Designing a minibinder against a DUF1320 domain-containing protein

The target is a DUF1320 domain-containing protein from Ignavibacteria.

Target sequence: MYCSLADLQKRISVQEIIRLVSDSGSEPDFEDTSDAGRLLVEAAIISAGTEIDFACAGRYTVPLSPIPARIVDICVDISVYNLFKRRFRDIPELIVKQYDDAKKELNEIAKGNRILNVNTSEENSPGGGMAVNKTNADKTYNLEGYL

Starting minibinder: SDKEFRRFLKEILELAKKASKNLNSMDLYKEVTKLLSDFAINMPKMTESEFKKKQKAFKKLAKKVDKADQ

In silico complex, binder last:
Amino acid sequence: MYCSLADLQKRISVQEIIRLVSDSGSEPDFEDTSDAGRLLVEAAIISAGTEIDFACAGRYTVPLSPIPARIVDICVDISVYNLFKRRFRDIPELIVKQYDDAKKELNEIAKGNRILNVNTSEENSPGGGMAVNKTNADKTYNLEGYL
Amino acid sequence: SDKEFRRFLKEILELAKKASKNLNSMDLYKEVTKLLSDFAINMPKMTESEFKKKQKAFKKLAKKVDKADQ
Repeated sequence: MYCSLADLQKRISVQEIIRLVSDSGSEPDFEDTSDAGRLLVEAAIISAGTEIDFACAGRYTVPLSPIPARIVDICVDISVYNLFKRRFRDIPELIVKQYDDAKKELNEIAKGNRILNVNTSEENSPGGGMAVNKTNADKTYNLEGYL
Repeated sequence: SDKEFRRFLKEILELAKKASKNLNSMDLYKEVTKLLSDFAINMPKMTESEFKKKQKAFKKLAKKVDKADQ
């Protein structure tokens, strides 16, 4: 998963999320791993992750690690769209615009017009060292001694 | 029933997570997440006949994911 329920709340309120997943009017319990509303939120996020993985798979090792902030934002925008799509025929214009912009950015990533700062299948190969070493130099920090 | 729908939604989610870990099944991952999305959208108004169709589709996809994992 590239985003969380907490990340979705940066875009829409928890009350709006509740309305989008409360099919029978019952209030969800997002702490219950078997709750229908929680499962519907997870479904929206996983579906967004599929679109991200397909856009990135030709140039990057999926799932992406570490998760770039741009990918979190793209995942949020697609997930919110997925929640609205299941409930409403008429999706608010702002939600549609944010979805469209996220899809455009994924297309730019797939074409190689936008570069992600993550591990890649080509860039991280021992024989594949490229001139863009600034990112690798920024990884000279080591937060963990080997334990 | 609502319990059966919830259990099935959880089963599809678990299959999607399993398929996402196996790069040899990227097309199957797309099919599983499509089944997940279609079920999540239609769950409130789904007939018993439609539910059985989704369960059959799930079983076929689960077998394919298991074979790709071998």

All structures and binding effects described here are computed, and only experiments could confirm them.

The first candidate changes Thr33 to Leu in the binder's second helix. It is a poorer predicted binder, with no reliable binding pose. The threonine both packs against and hydrogen-bonds to the target's Thr50. Leucine is larger and has no hydroxyl, so it probably suits this polar spot less well.

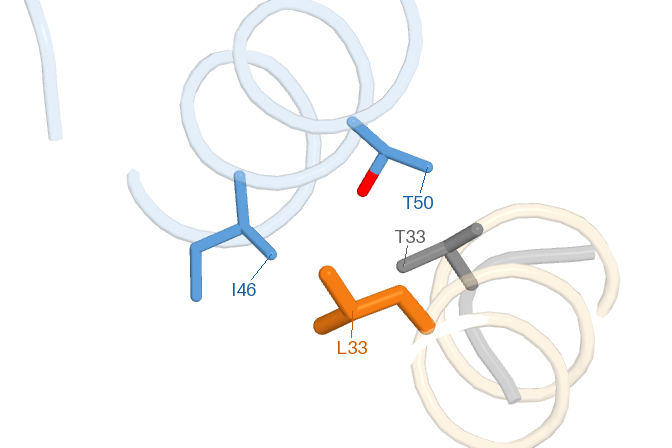
Binder Thr33 to Leu beside target Ile46 and Thr50, with the old side chain gray, the new one orange and target residues blue. Throughout, dashed lines are the polar contacts of just the one model drawn; a bond that most other predictions lack is treated as absent in the text.

Next come Tyr29 to His, Leu36 to Ala and Pro44 to Phe, which together weaken predicted binding. The original residues rest on the target's Thr50, on Ala43 and Ile46, and on Asp23, respectively. Shrinking the first two may remove useful packing, but the model finds no convincing pose, and no single mutation can be blamed.

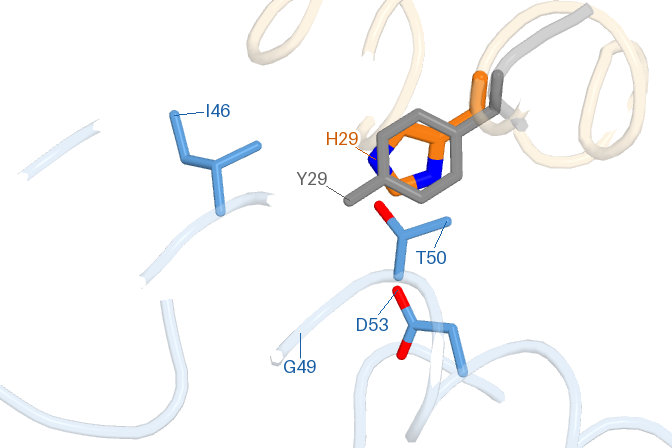
Binder Tyr29 to His, with target Ile46, Gly49, Thr50 and Asp53.

Changing Arg6 to Met, Lys10 to Pro and Lys17 to Val, all in the first helix, gives a far poorer predicted binder. Its placement is uncertain. Arg6 only grazes the target, but Lys10 hydrogen-bonds to the target's Ser34 and Lys17 forms a salt bridge with its Glu42. The replacements can make neither bond, and proline may also distort the helix.

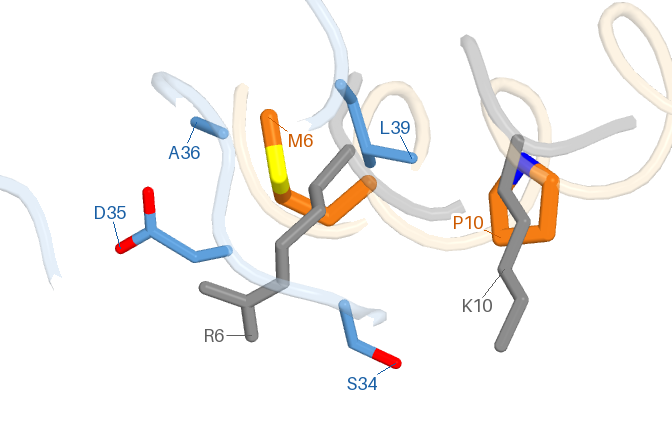
Binder Arg6 to Met and Lys10 to Pro, overlaid on the earlier design's pose, with target Ser34, Asp35, Ala36 and Leu39.

Another candidate pairs Leu23 to Ile, in the loop after the first helix, with Thr33 to Leu. Predicted binding is far poorer, again without a dependable pose. Giving up the hydrogen bond to target Thr50 probably contributes. Leu23 only brushes the target's Val62, so the contacts do not explain why the pair fares so poorly.

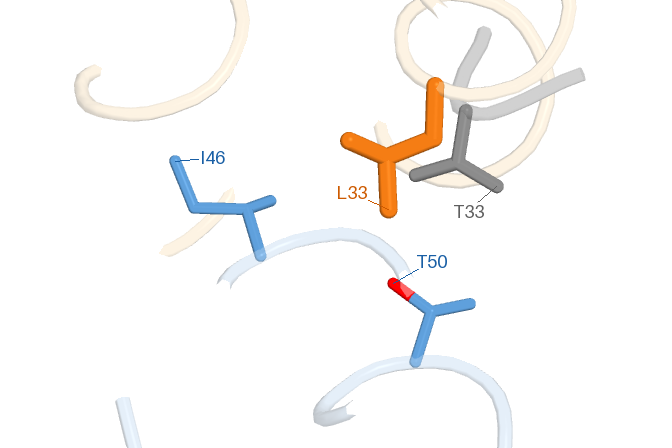
Binder Thr33 to Leu, with target Ile46 and Thr50.

Leu13 to Ile, in the first helix, makes a better predicted binder. Leucine lies against the target's Leu39, Glu42 and Ala43, whereas isoleucine lies against Leu39 and Ile46. Branching closer to the backbone appears to direct the same hydrophobic bulk toward more suitable partners. This candidate becomes the working design.

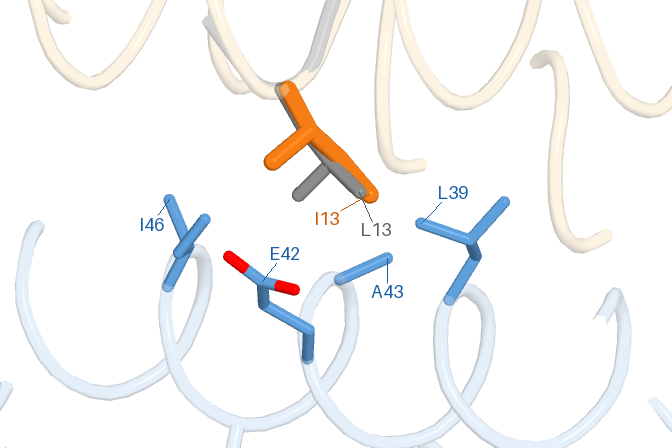
Binder Leu13 to Ile, with target Leu39, Glu42, Ala43 and Ile46.

With Lys17 to Arg and Leu36 to Phe, the candidate is a far poorer predicted binder and cannot be placed with confidence. Arginine keeps the charge that pairs with the target's Glu42. Phenylalanine puts a broad ring where leucine fits against target Ala43 and Ile46, so crowding is plausible, though untested on its own.

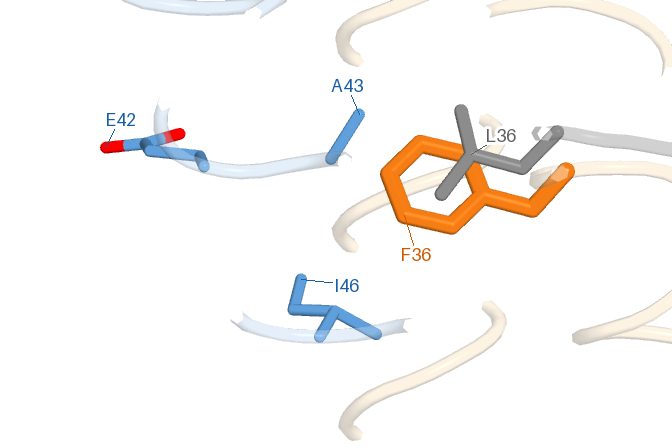
Binder Leu36 to Phe, with target Glu42, Ala43 and Ile46.

Lys10 to Tyr together with Leu23 to Ala leaves predicted binding about the same. Tyrosine still leans on the target's Leu39 but drops the hydrogen bond to Ser34, and alanine loses touch with target Val62. Neither lost contact seems essential, unless the changes offset each other. The working design stays as it is.

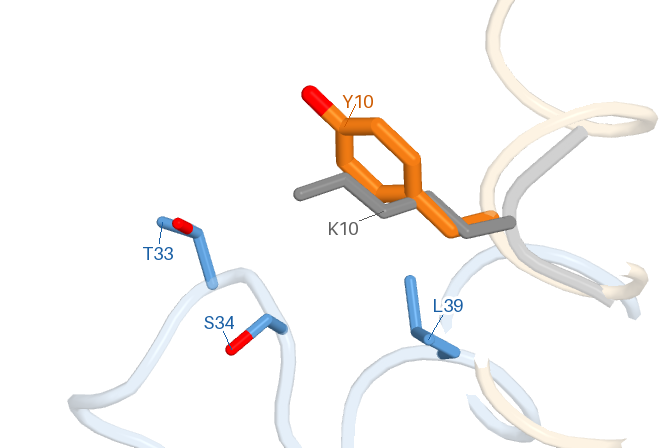
Binder Lys10 to Tyr, with target Thr33, Ser34 and Leu39.

Combining Leu36 to Gln with Pro44 to Glu produces a poorer predicted binder. Glutamine keeps the packing on target Ala43 and Ile46 and adds hydrogen bonds to Ser47 and the Ala43 backbone. Glutamate, in the loop after the second helix, gains a salt bridge to target Arg87 but sits near the like-charged Asp23. Repulsion, or the cost of removing water from a polar group, may outweigh the new bonds.

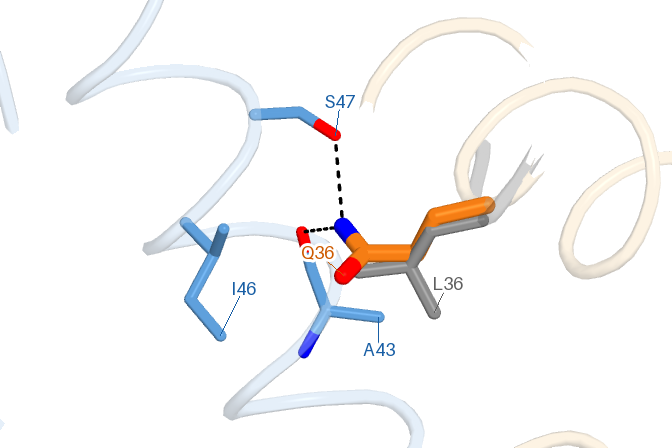
Binder Leu36 to Gln, with target Ala43, Ile46 and Ser47.

Ile41 to Phe, late in the second helix, yields a comparable predicted binder and is not kept. Isoleucine touches the target's Lys85 and Arg86, while the ring touches only Arg86. Elsewhere, binder Ser37 gains a hydrogen bond to target Ser47. Extra hydrophobic bulk seems to offer little beside these positively charged residues.

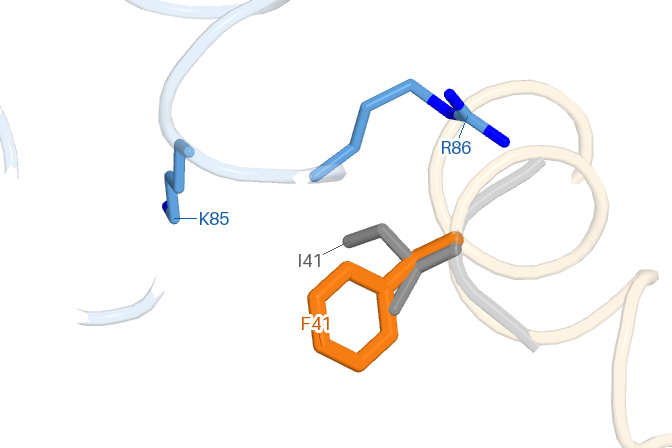
Binder Ile41 to Phe, with the old binder overlaid on the new pose, beside target Lys85 and Arg86.

When Lys17 changes to Leu, predicted binding is essentially unchanged. The salt bridge to target Glu42 gives way to hydrophobic contact with Ile46, apparently an even trade. The working design keeps its lysine.

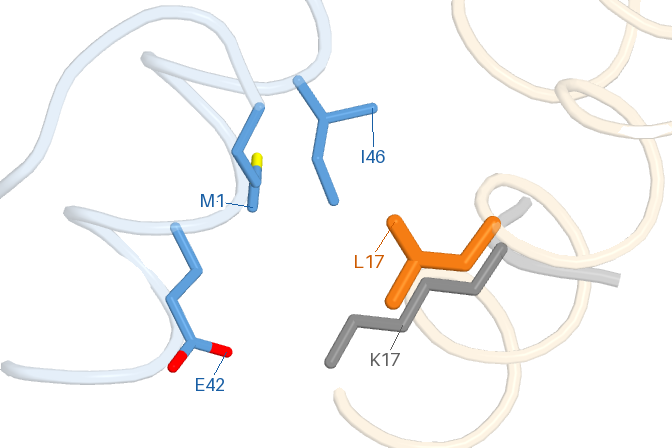
Binder Lys17 to Leu, with target Met1, Glu42 and Ile46.

A candidate carrying Leu9 to Phe, Tyr29 to Ala and Leu36 to Glu is a poorer predicted binder. In the first helix, Phe9 keeps the contacts with target Leu39 and Leu40 and also reaches Ala43. However, Ala29 hardly meets target Thr50, Glu36 loses Ile46, and the binder's Thr33 no longer hydrogen-bonds to Thr50. Looser packing along the second helix and a charge on a hydrophobic patch could both contribute.

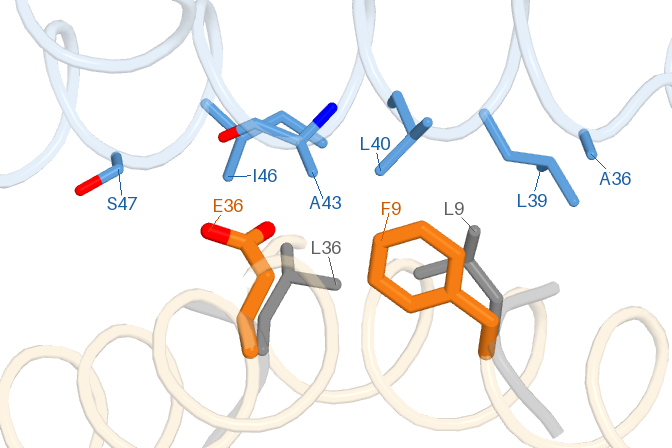
Binder Leu9 to Phe and Leu36 to Glu, with target Ala36, Leu39, Leu40, Ala43, Ile46 and Ser47.

Arg6 to Thr with Pro44 to Gly gives a better predicted binder. Threonine sits against the target's Ala36 as arginine does, while glycine gives up proline's contact with target Asp23. The contacts offer no clear explanation, though a more flexible loop might help the binder settle. Both mutations enter the working design.

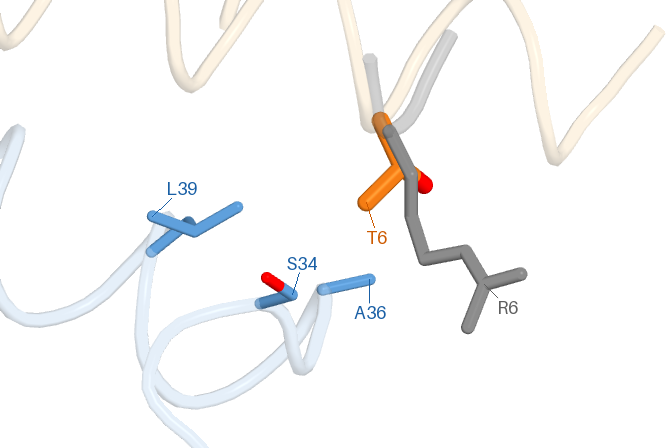
Binder Arg6 to Thr, with target Ser34, Ala36 and Leu39.

Lys10 to Pro, now alone, makes a far poorer predicted binder. Proline still touches target Leu39 but loses the hydrogen bond to Ser34. The Tyr10 candidate loses that bond with little effect, so the likelier cause is the backbone: proline lacks the amide hydrogen needed for regular bonding within a helix.

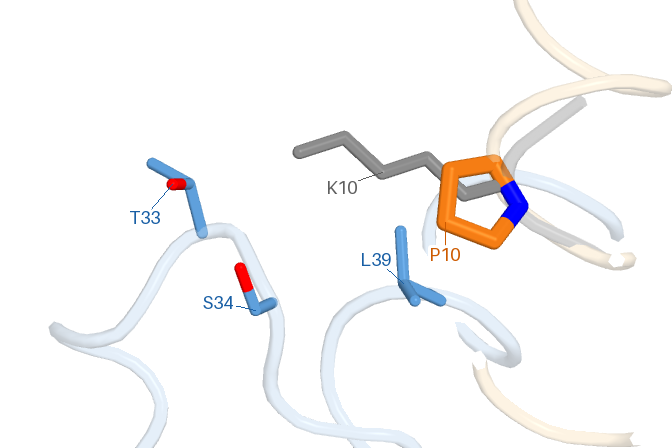
Binder Lys10 to Pro, with target Thr33, Ser34 and Leu39.

Predicted binding falls sharply with Ile13 to Tyr and Lys30 to Glu. Tyrosine retains target Leu39 and Ile46 and hydrogen-bonds to Glu42, while the binder's Lys17 loses its contacts with Glu42 and Ile46. In the second helix, Glu30 still rests on target Phe54, but neighboring Tyr29 loses a hydrogen bond to target Asp53. The bulky ring may disturb the fit, or the reversed charge may be unwelcome on this acidic target.

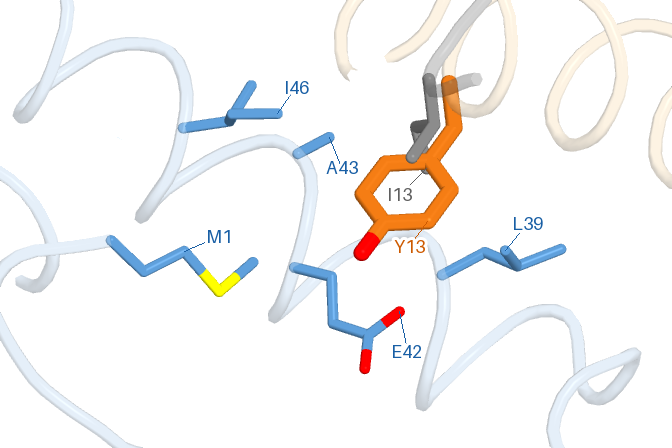
Binder Ile13 to Tyr, with target Met1, Leu39, Glu42, Ala43 and Ile46.

Ser20 to Arg, Ile41 to Asp and Met43 to Phe together make a better predicted binder. In the first helix, where serine has no lasting contact, arginine forms a salt bridge with target Asp53, hydrogen-bonds to Tyr2 and lies against Pro63. Asp41 pairs with target Lys85 while still touching Arg86. In the loop, Phe43 covers target Ala36 and Leu40, whereas methionine only skims Leu40. Binder Lys17 loses contact with target Ile46, and Tyr29 with Asp53. Matched charges and fuller packing probably outweigh these losses, and all three mutations join the working design.

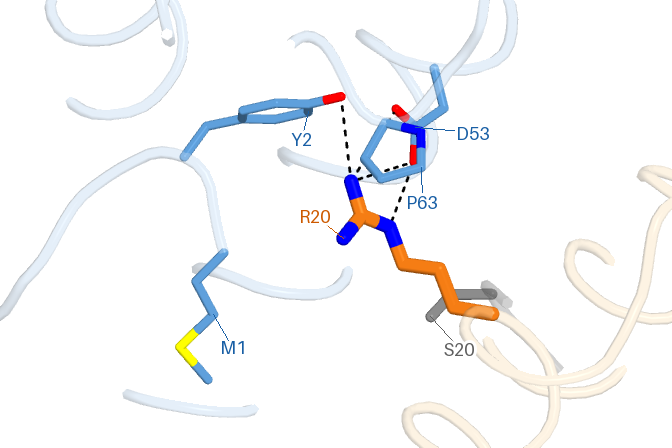
Binder Ser20 to Arg, with target Met1, Tyr2, Asp53 and Pro63.

Changing Thr6 to Leu, Tyr29 to Asn and Asp41 to Tyr results in a poorer predicted binder. Leu6 adds contact with target Leu39, but Asn29 scarcely reaches Thr50, and Tyr41 keeps Arg86 while giving up the salt bridge to Lys85. The binder's Arg20 also shifts from target Tyr2 and Pro63 toward Gly49. Any of these losses may contribute, and the mutations are discarded.

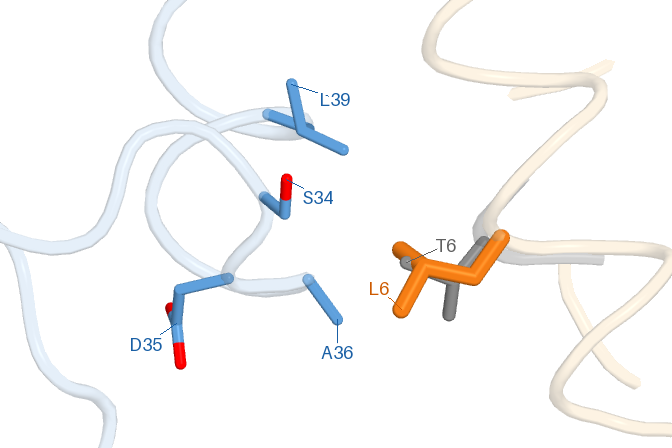
Binder Thr6 to Leu, with target Ser34, Asp35, Ala36 and Leu39.

The best design overall carries Arg6 to Thr, Leu13 to Ile, Ser20 to Arg, Ile41 to Asp, Met43 to Phe and Pro44 to Gly. It is a far better predicted binder than the starting design, with a confidently modelled interface.

Final minibinder: SDKEFTRFLKEIIELAKKARKNLNSMDLYKEVTKLLSDFADNFGKMTESEFKKKQKAFKKLAKKVDKADQ

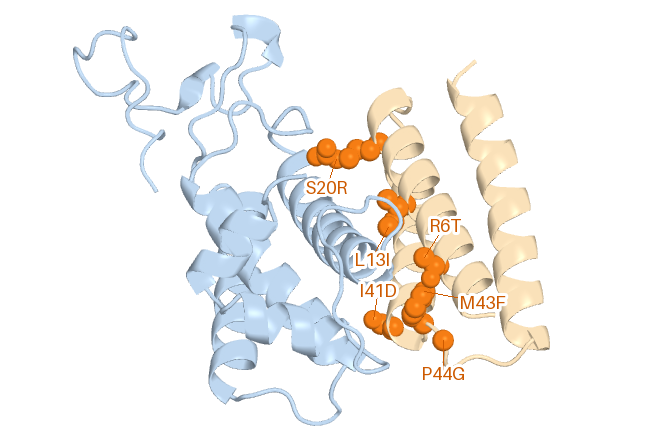
The whole final complex, with the target pale blue, the binder pale orange and side chains that differ from the start as orange spheres.

The predictions favor a binder that covers the target's Ala36, Leu39, Leu40, Ala43 and Ile46 with well-fitted hydrophobic side chains, here Leu9, Ile13, Leu36 and Phe43. They favor a small hydroxyl-bearing residue at binder position 33 and tyrosine at 29 against target Thr50, with Met26 and Lys30 resting on target Phe54. Around this core they favor complementary charges, with Arg20 facing target Asp53 and Asp41 facing Lys85. The support for Ile13 and Thr33 comes from single mutations, while the other preferences rest on combined changes or modelled contacts.

Binder positions 10, 17 and 41 tolerate some substitution, and position 44 needs no target contact. The predictions argue most clearly against proline at 10 and leucine at 33. They also suggest caution with a bulky ring at 13, a smaller residue at 29 or replacing Leu36, since every candidate with such a change fares worse, even when it gains hydrogen bonds.